A lone phenylalanine sat among threonines and glutamates in one helical stretch of the target, an amidohydrolase of the PncC family from Pseudomonas. Its large aromatic ring stood out in those polar, acidic surroundings.

The target sequence: MQNIEQAVHFLEKYNLVLSTAESATAGLLAATVAAVPGCDGVLESGFVVYSKRAMQSTLGVKPETLETFGMNSEEVAREMALGVLMASSADIILAITGAPTADDKRDQEVYDGAMCFACATRLAEHQGVTSETVTFPGDNNERRAAAARHALLRLPYYYERLRQTS

The starting binder, a 74-residue minibinder: MSEEEREKAQEALREFLEKVRALEDKPNLLLVELVRFDEDFSVGFSFFRDNDESSLSMIVKRGKEVIFRLREDQ

The two are predicted to dock like this:
């Protein structure tokens, strides 16, 4: 099974440089990419913004978005991705936020185990962003690992959607 | 939710949707808006469009508590 290697191959094939934004996965997405031979040419940077304050100060997530939808939302994931796009030279950004544990009931917009994903690109002269929410089974660490893999395996899907936008 | 609160939220939604409609020629669109009626009552909206797919979210809060939520995907 070489699913993650396929993501690096995709990035190489399309000459895309990836940067990442992560909350609950705490760097696991970037680490998953870095474990693949050949990552030097495709991975530029990774940002871990574990708190609402870090999301705002580091990546420019708007206070209104955090107040309205909470940190564990597609709305925040989209702004995290756009924030990294502005802060880096990468062509494509993957962002993950979400609530991998059942104990966090402060925000009810996303179900327990639900992870929110966003992908942002700078293709030619256009910026675009897309997002989705996916629920994973398992314990806290299994959900984090599944989310990191999911984001990478979804790169061709996200790229194709965003390439079609004007 | 009281009848007055429901009426305010419905009017805010109508106004938000008018903004979305004014931008119907944009194939990629991201709008977020927060409307505060007082210290304890607010309504938040998001609209997201990615070519042929879209999502509308509406959240009504009393204080920090979500008292109504709607999400419609197309």
């Amino acid at each position: 099974m070489q699913n993650i290697e396929q993501a690096v191959h995709f990035l190489e094939k399309y000459n895309l440089v990836l940067s990442t934004a992560e909350s609950a996965t705490a760097g696991l997405l970037a680490a998953t990419v870095a474990a693949v031979p050949g990552c030097d040419g495709v991975l530029e940077s990774g940002f871990v913004v574990y708190s609402k304050r870090a999301m705002q100060s580091t990546l420019g997530v708007k206070p209104e978005t955090l107040e309205t939808f909470g940190m564990n939302s597609e709305e925040v994931a989209r702004e995290m991705a756009l924030g990294v796009l502005m802060a880096s030279s990468a062509d494509i950004i993957l962002a993950i936020t979400g609530a991998p544990t059942a104990d966090d009931k402060r925000d009810q917009e996303v179900y327990d185990g639900a992870m929110c994903f966003a992908c942002a690109t700078r293709l030619a002269e256009h910026q675009g962003v897309t997002s989705e929410t996916v629920t994973f089974p398992g314990d806290n660490n299994e959900r984090r690992a599944a989310a990191a893999r999911h984001a990478l395996l979804r790169l061709p899907y996200y790229y194709e959607r965003l390439r079609q936008t004007s | 939710m009281s009848e007055e609160e429901r009426e305010k939220a419905q009017e805010a939604l109508r106004e938000f949707l008018e903004k979305v409609r004014a931008l119907e020629d944009k194939p990629n669109l991201l709008l977020v808006e927060l409307v505060r009626f007082d210290e304890d009552f607010s309504v938040g909206f998001s609209f997201f469009r990615d070519n042929d797919e879209s999502s509308l979210s509406m959240i009504v809060k009393r204080g920090k508590e979500v008292i109504f939520r709607l999400r419609e995907d197309q």

All structures and binding effects described here were computed, and none was measured. Each round applied edits to the running best, initially the starting binder, which the model could not place on the target with confidence. Edits, headings and strand numbers refer to the binder.

## Round 1: Arg36 and Phe45

R36P in strand 1 and F45L in strand 2 reduced predicted binding. Neither design had a reliable placement, so contacts could not explain the drop. Proline lacks the backbone NH used in strand pairing and may have disturbed the sheet.

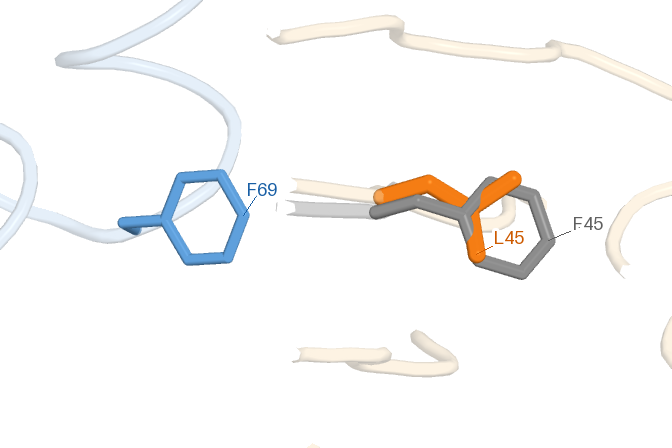
F45L is shown near target Phe69, with the old side chain in gray, the new one in orange and target residues in blue. Only one of the repeated predictions is pictured each time, with dashes for its possible hydrogen bonds; the text goes by what most predictions agree on, which may be fewer bonds.

## Round 2: Arg36 and Asp50

With R36F in strand 1 and D50N in strand 2, predicted binding was essentially unchanged. The pair removed one positive and one negative charge, leaving the net charge intact. The binding position remained uncertain, and the starting binder was retained.

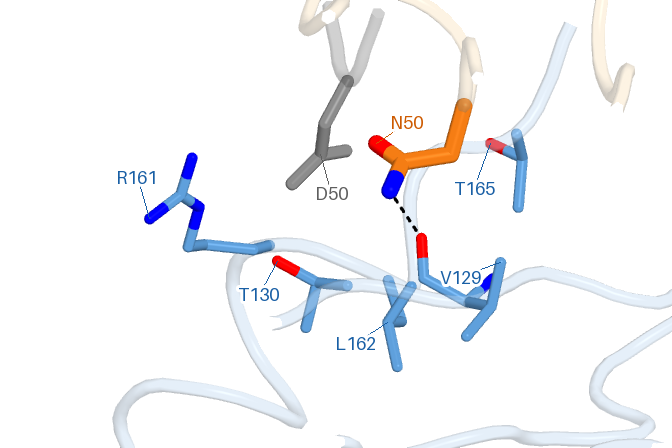
D50N is shown with target Val129, Thr130, Arg161, Leu162 and Thr165.

## Round 3: Glu53 and Lys61

E53A and K61Q, both in strand 3, were predicted to be about neutral. Again two opposite charges gave way to uncharged side chains. No dependable interface emerged, and neither edit was kept.

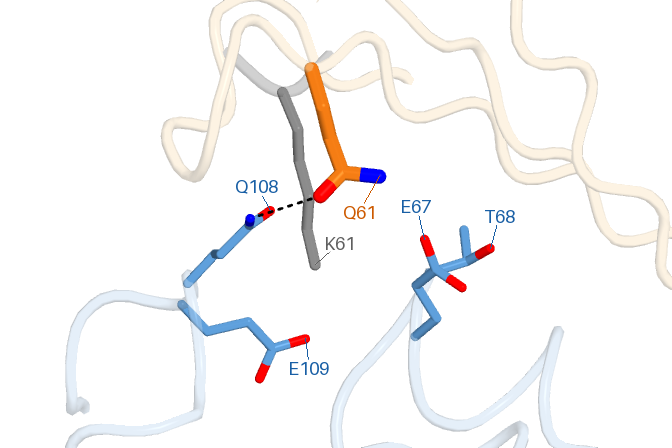
K61Q is shown with target Glu67, Thr68, Gln108 and Glu109.

## Round 4: Leu34 and Lys61

The design carrying L34Q in strand 1 and K61E in strand 3 came out behind in the prediction. One edit made a hydrophobic side chain polar, and the other reversed a charge. Without a trustworthy pose, the loss could not be traced to either.

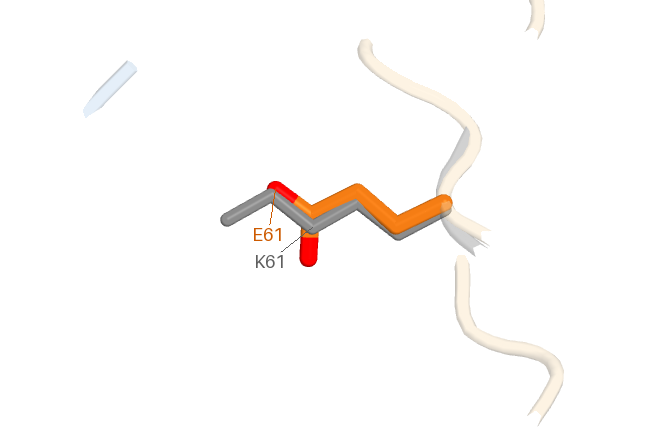
K61E is shown with the old binder laid onto the new pose and no target residue close enough to draw.

## Round 5: Ile59 and Lys61

I59R and K61Y made the binder less likely to bind, by the model. Lying two apart on strand 3, these side chains would share a face of the sheet, and both became bulkier. The placement stayed too uncertain to show whether crowding mattered.

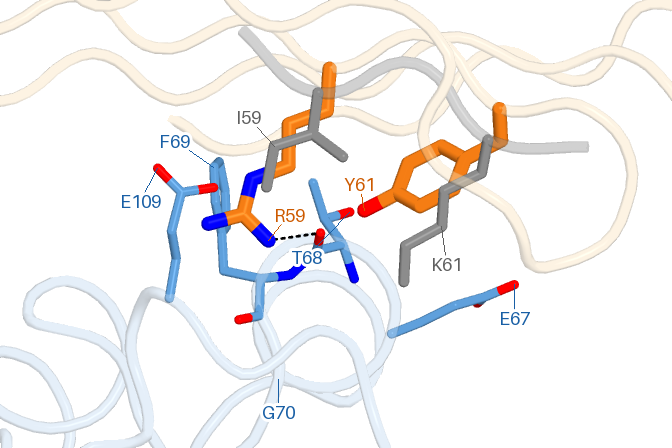
I59R and K61Y are shown with target Glu67, Thr68, Phe69, Gly70 and Glu109.

## Round 6: Val32 and Lys61

Combining V32E in strand 1 with K61A in strand 3 was predicted to be deleterious. The binder became more negative and lost a valine, whose branched side chain suits strands. There were no credible contacts to settle the cause.

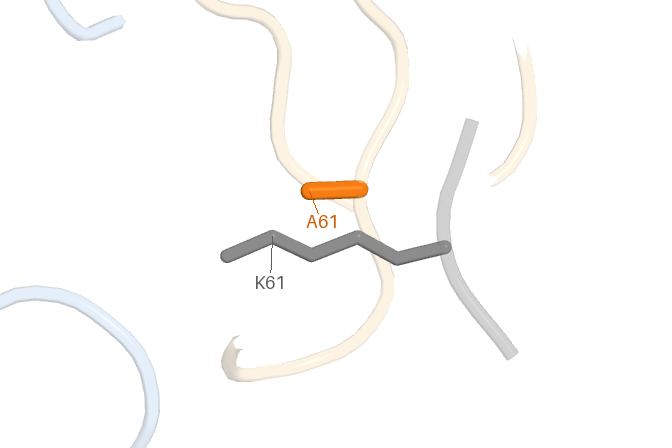
K61A is shown with the old binder overlaid on the new pose, with no target residue in drawing range.

## Round 7: Ser46 and Arg69

The variant with S46L in strand 2 and R69Q in strand 4 scored below the running best in the prediction. It gave up a small hydroxyl side chain and a positive charge, both potential polar partners, although no settled interface showed either in use.

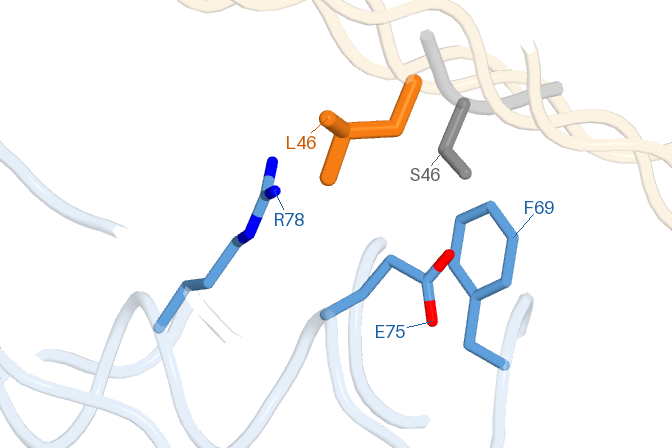
S46L is shown with target Phe69, Glu75 and Arg78.

## Round 8: Leu34 and Ser46

Predicted binding was reduced by L34I in strand 1 together with S46D in strand 2. Isoleucine moved a branch closer to the backbone, while aspartate added a charge and generally suits strands poorly. The model again found no convincing placement.

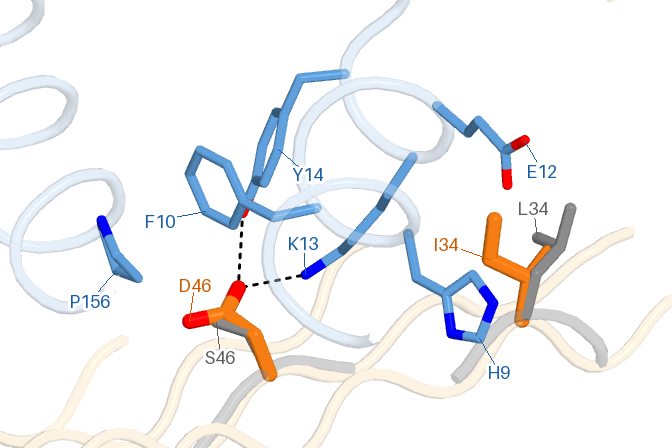
S46D and L34I are shown near target His9, Phe10, Glu12, Lys13 and Tyr14, with the old binder laid onto the new pose.

## Round 9: Leu34 and Arg69

L34I in strand 1, now paired with R69E in strand 4, came out behind in the prediction, and the pose was still unresolved. Isoleucine had appeared in two unfavorable pairs, but each included a new acidic residue that could equally have been responsible.

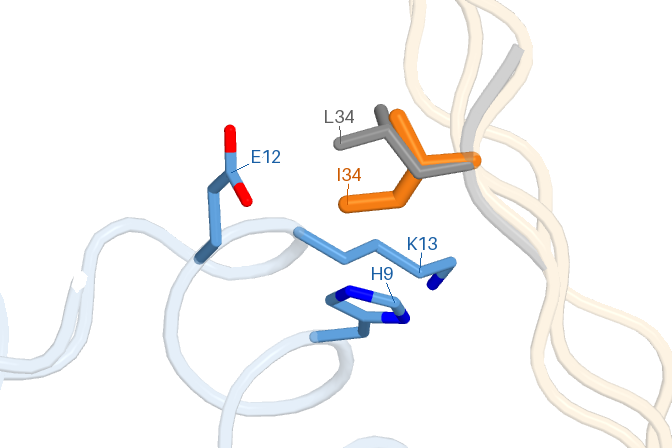
L34I is shown near target His9, Glu12 and Lys13, with the old binder overlaid on the new pose.

## Round 10: Arg36 and Val66

R36Q in strand 1 and V66I in strand 4 left the binder less likely to bind, by the model. No reliable contacts accounted for this. Arg36 had also been removed in the neutral round 2, so losing its charge did not always bring a net penalty.

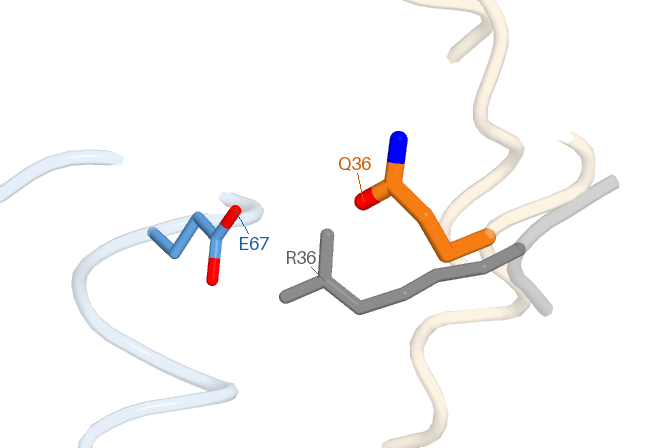
R36Q is shown with target Glu67.

## Round 11: Asn51 and Arg69

The loop edit N51G and the strand 4 edit R69E were predicted to be deleterious together. Glycine can loosen a loop, and the charge reversal made an already acidic binder more so. With the placement still doubtful, both explanations were conjecture.

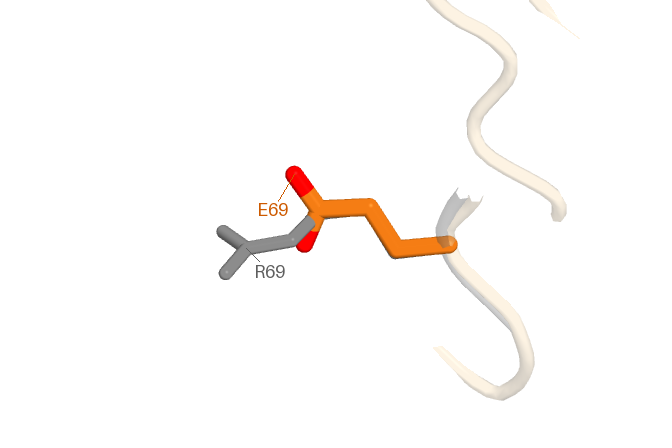
R69E is shown with the old binder laid onto the new pose and no target residue near enough to include.

## Round 12: Ser46 and Asp50

With S46V and D50E, both in strand 2, the design scored below the running best in the prediction. Valine removed a hydroxyl, and glutamate extended an acidic side chain by one carbon. The model offered no firm interface to explain the result.

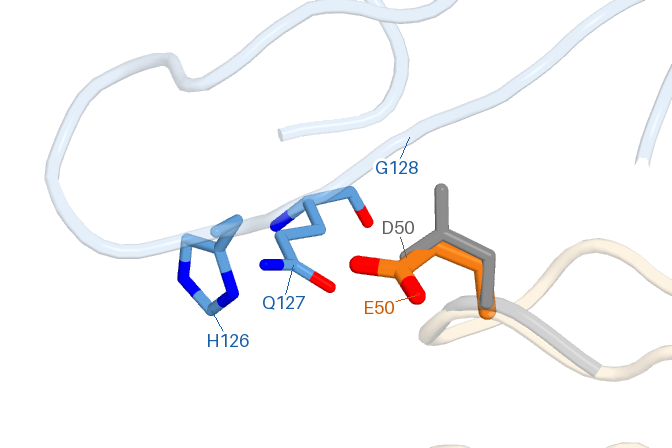
D50E is shown near target His126, Gln127 and Gly128, with the old binder overlaid on the new pose.

## Round 13: Pro27 and Glu53

P27M in a loop and E53Q in strand 3 reduced predicted binding. Replacing proline may have freed a usefully rigid loop, but no secure pose supported that idea. The starting binder remained the running best.

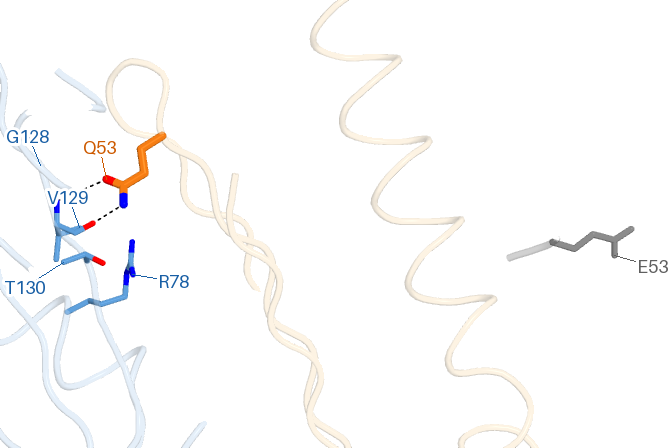
E53Q is shown near target Arg78, Gly128, Val129 and Thr130, with the old binder laid onto the new pose.

## Round 14: Asp52 and Ser57

D52K in a loop and S57R in strand 3 greatly improved predicted binding. Where there had been no reliable placement, binder Arg57 now lay against target Phe69 and Glu75 and formed a salt bridge with the glutamate. Binder Lys52 only grazed target Arg161.

Arginine plausibly suited this spot because it could reach farther than serine, resting against an aromatic ring while pairing with a carboxylate. The contacts pointed toward Arg57, although the edits were never separated and both made the binder less negative. Both were carried forward.

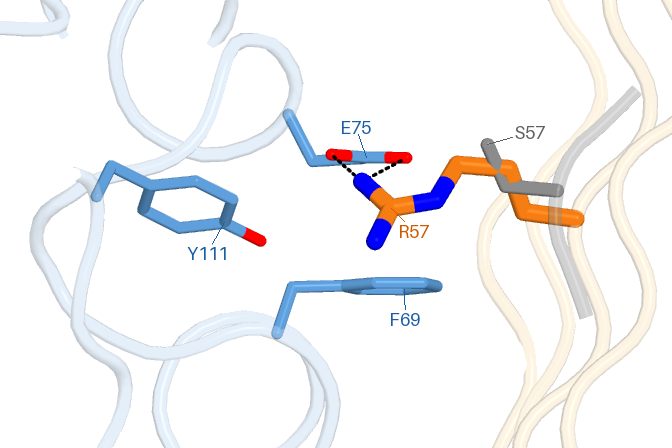
S57R is shown with target Phe69, Glu75 and Tyr111.

## Round 15: Glu33 and Leu34

E33K and L34R, neighbors in strand 1, came out behind the new running best in the prediction. Position 33 made no lasting target contact with either side chain. Binder Leu34 had rested against target Glu64 and Glu67, whereas Arg34 kept the packing on Glu64 and formed a salt bridge with Glu67.

Farther away, binder Phe48 lost its packing on target Val129 and Thr130. Binder Asp50 gained packing on target Thr130, while binder Asn51 made a backbone hydrogen bond to target Arg161 and binder Lys52 settled against that arginine. The binder may have shifted at a cost that the new salt bridge did not repay. The edits were dropped.

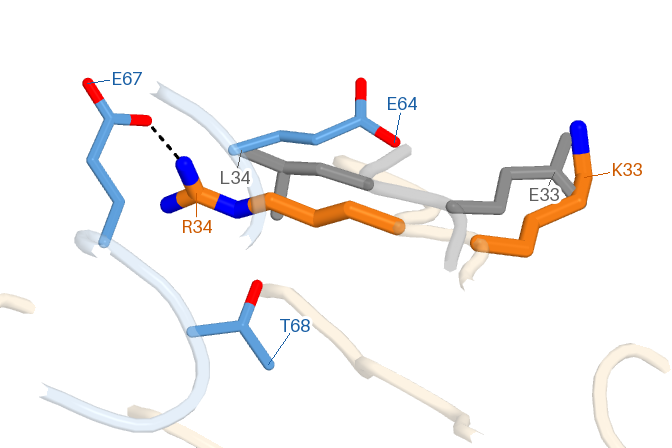
L34R and E33K are shown with target Glu64, Glu67 and Thr68.

## Round 16: Ile59 and Arg69

I59W in strand 3 and R69A in strand 4 made the binder far less likely to bind, by the model. Binder Ile59 had packed against target Thr68 and Phe69, and binder Arg69 had formed a salt bridge with target Glu109. After the edits, the model could no longer place the binder confidently.

Tryptophan may have been too large for the space that isoleucine filled, and alanine could not replace the charge pair. Either or both could have mattered, and neither edit was kept.

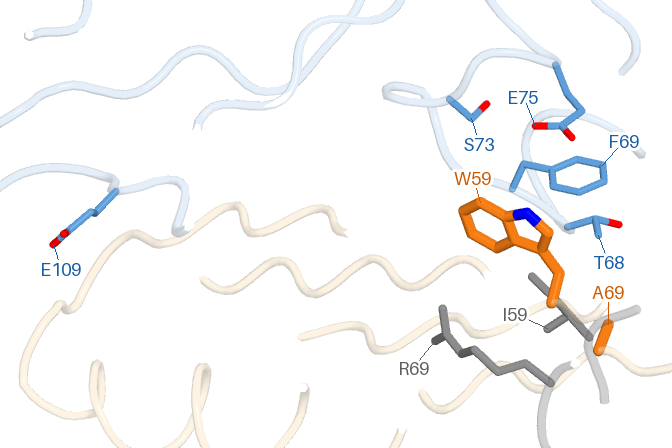
I59W and R69A are shown with target Thr68, Phe69, Ser73, Glu75 and Glu109.

## Round 17: Phe48 and Asp50

Predicted binding was improved by F48L and D50N, both in strand 2. Binder Phe48 had touched target Arg78, Val129 and Thr130, and the smaller Leu48 kept the first two. Binder Asp50 had hydrogen-bonded to target Thr130 and made packing and a salt bridge with target Arg161. Asn50 instead hydrogen-bonded to the backbone of target Val129 and packed against target Leu162.

Nearby, binder Glu53 gained a hydrogen bond to target Thr130, binder Lys52 packed against target Arg161, and binder Asn28 lost its hydrogen bond to the target's Val129 backbone. Unlike aspartate, asparagine can donate a side-chain hydrogen bond, which may have favored this arrangement. D50N had belonged to a neutral pair in round 2, so any benefit may have depended on its partner edit or an established pose. Both edits joined the running best.

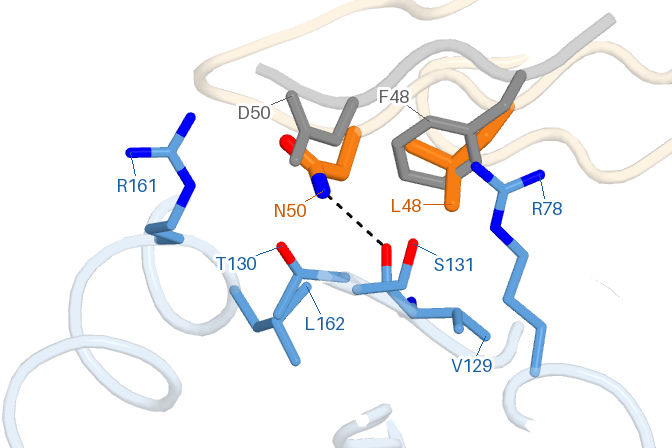
F48L and D50N are shown with target Arg78, Val129, Thr130, Ser131, Arg161 and Leu162.

## Round 18: Leu48 and Arg69

L48I in strand 2 and R69V in strand 4 were predicted to be deleterious. Binder Ile48 touched target Arg78 and Val129 just as leucine had. Binder Arg69, which in the running best lay against target Gln108, gave way to a valine with no persistent target contact. The shorter reach was the more evident explanation, though altered branching at position 48 could have contributed. The edits were discarded.

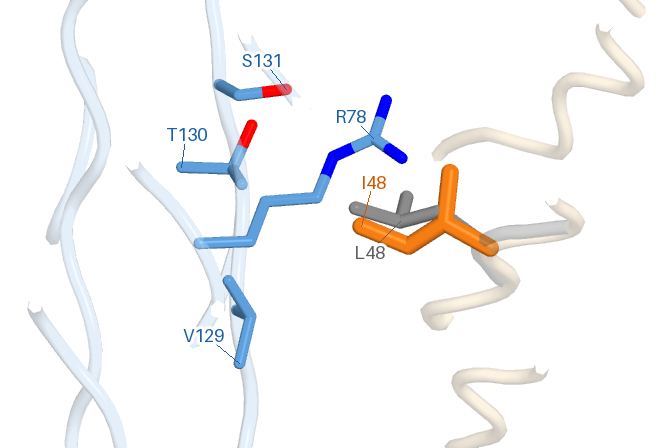
L48I is shown with target Arg78, Val129, Thr130 and Ser131.

## What the predictions favored

The overall best design came from round 17 and carried F48L, D50N, D52K and S57R. It scored far above the starting binder in the prediction, with a confidently modelled interface.

Its sequence: MSEEEREKAQEALREFLEKVRALEDKPNLLLVELVRFDEDFSVGFSFLRNNKESSLRMIVKRGKEVIFRLREDQ

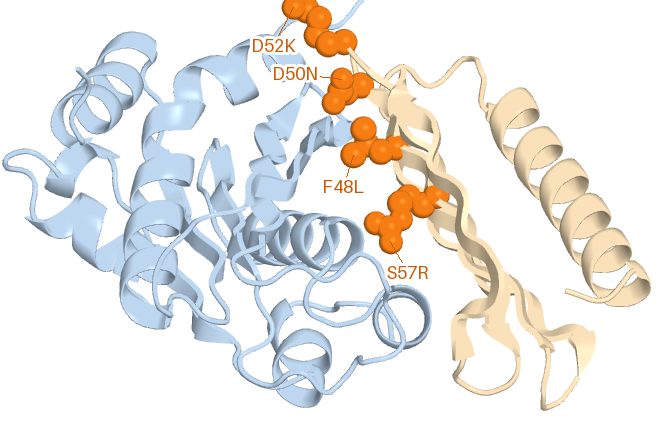
The final complex is shown with the target in pale blue, the binder in pale orange and side chains that differ from the start as orange spheres.

The predictions favored a binder sheet covering target Phe69 and pairing with the surrounding glutamates. Binder Ser46, Arg57 and Ile59 all touched that ring, suggesting a small polar residue at 46, a long cation at 57 and a moderate hydrophobic residue at 59. Ser46 hydrogen-bonded to target Glu75, and Arg57 formed salt bridges with target Glu75 and Glu109. Binder Arg36 and Arg71 paired with target Glu67 and Glu74, respectively, although Arg71 also lay close to the like-charged target Arg78.

Aliphatic side chains supplied flanking packing: binder Leu30 and Leu48 on target Arg78, binder Val32 on target Thr65, and binder Leu34 on target Glu64 and Glu67. Long side chains served at the edges, where binder Lys61 hydrogen-bonded to the backbone of target Glu67 and binder Arg69 reached target Gln108. Toward the target's C-terminus, the model favored a neutral amide at binder position 50, with binder Lys52 and Glu53 opposite target Glu160 and Arg161, respectively.

The predictions argued against bulky replacements for binder Ile59, shortening or reversing the charge of binder Arg69, and replacing binder Ser46 or Leu34, even when a new salt bridge resulted. Because every edit came in a pair, and many lacked a reliable pose, these cautions applied more firmly to the combinations than to any single residue.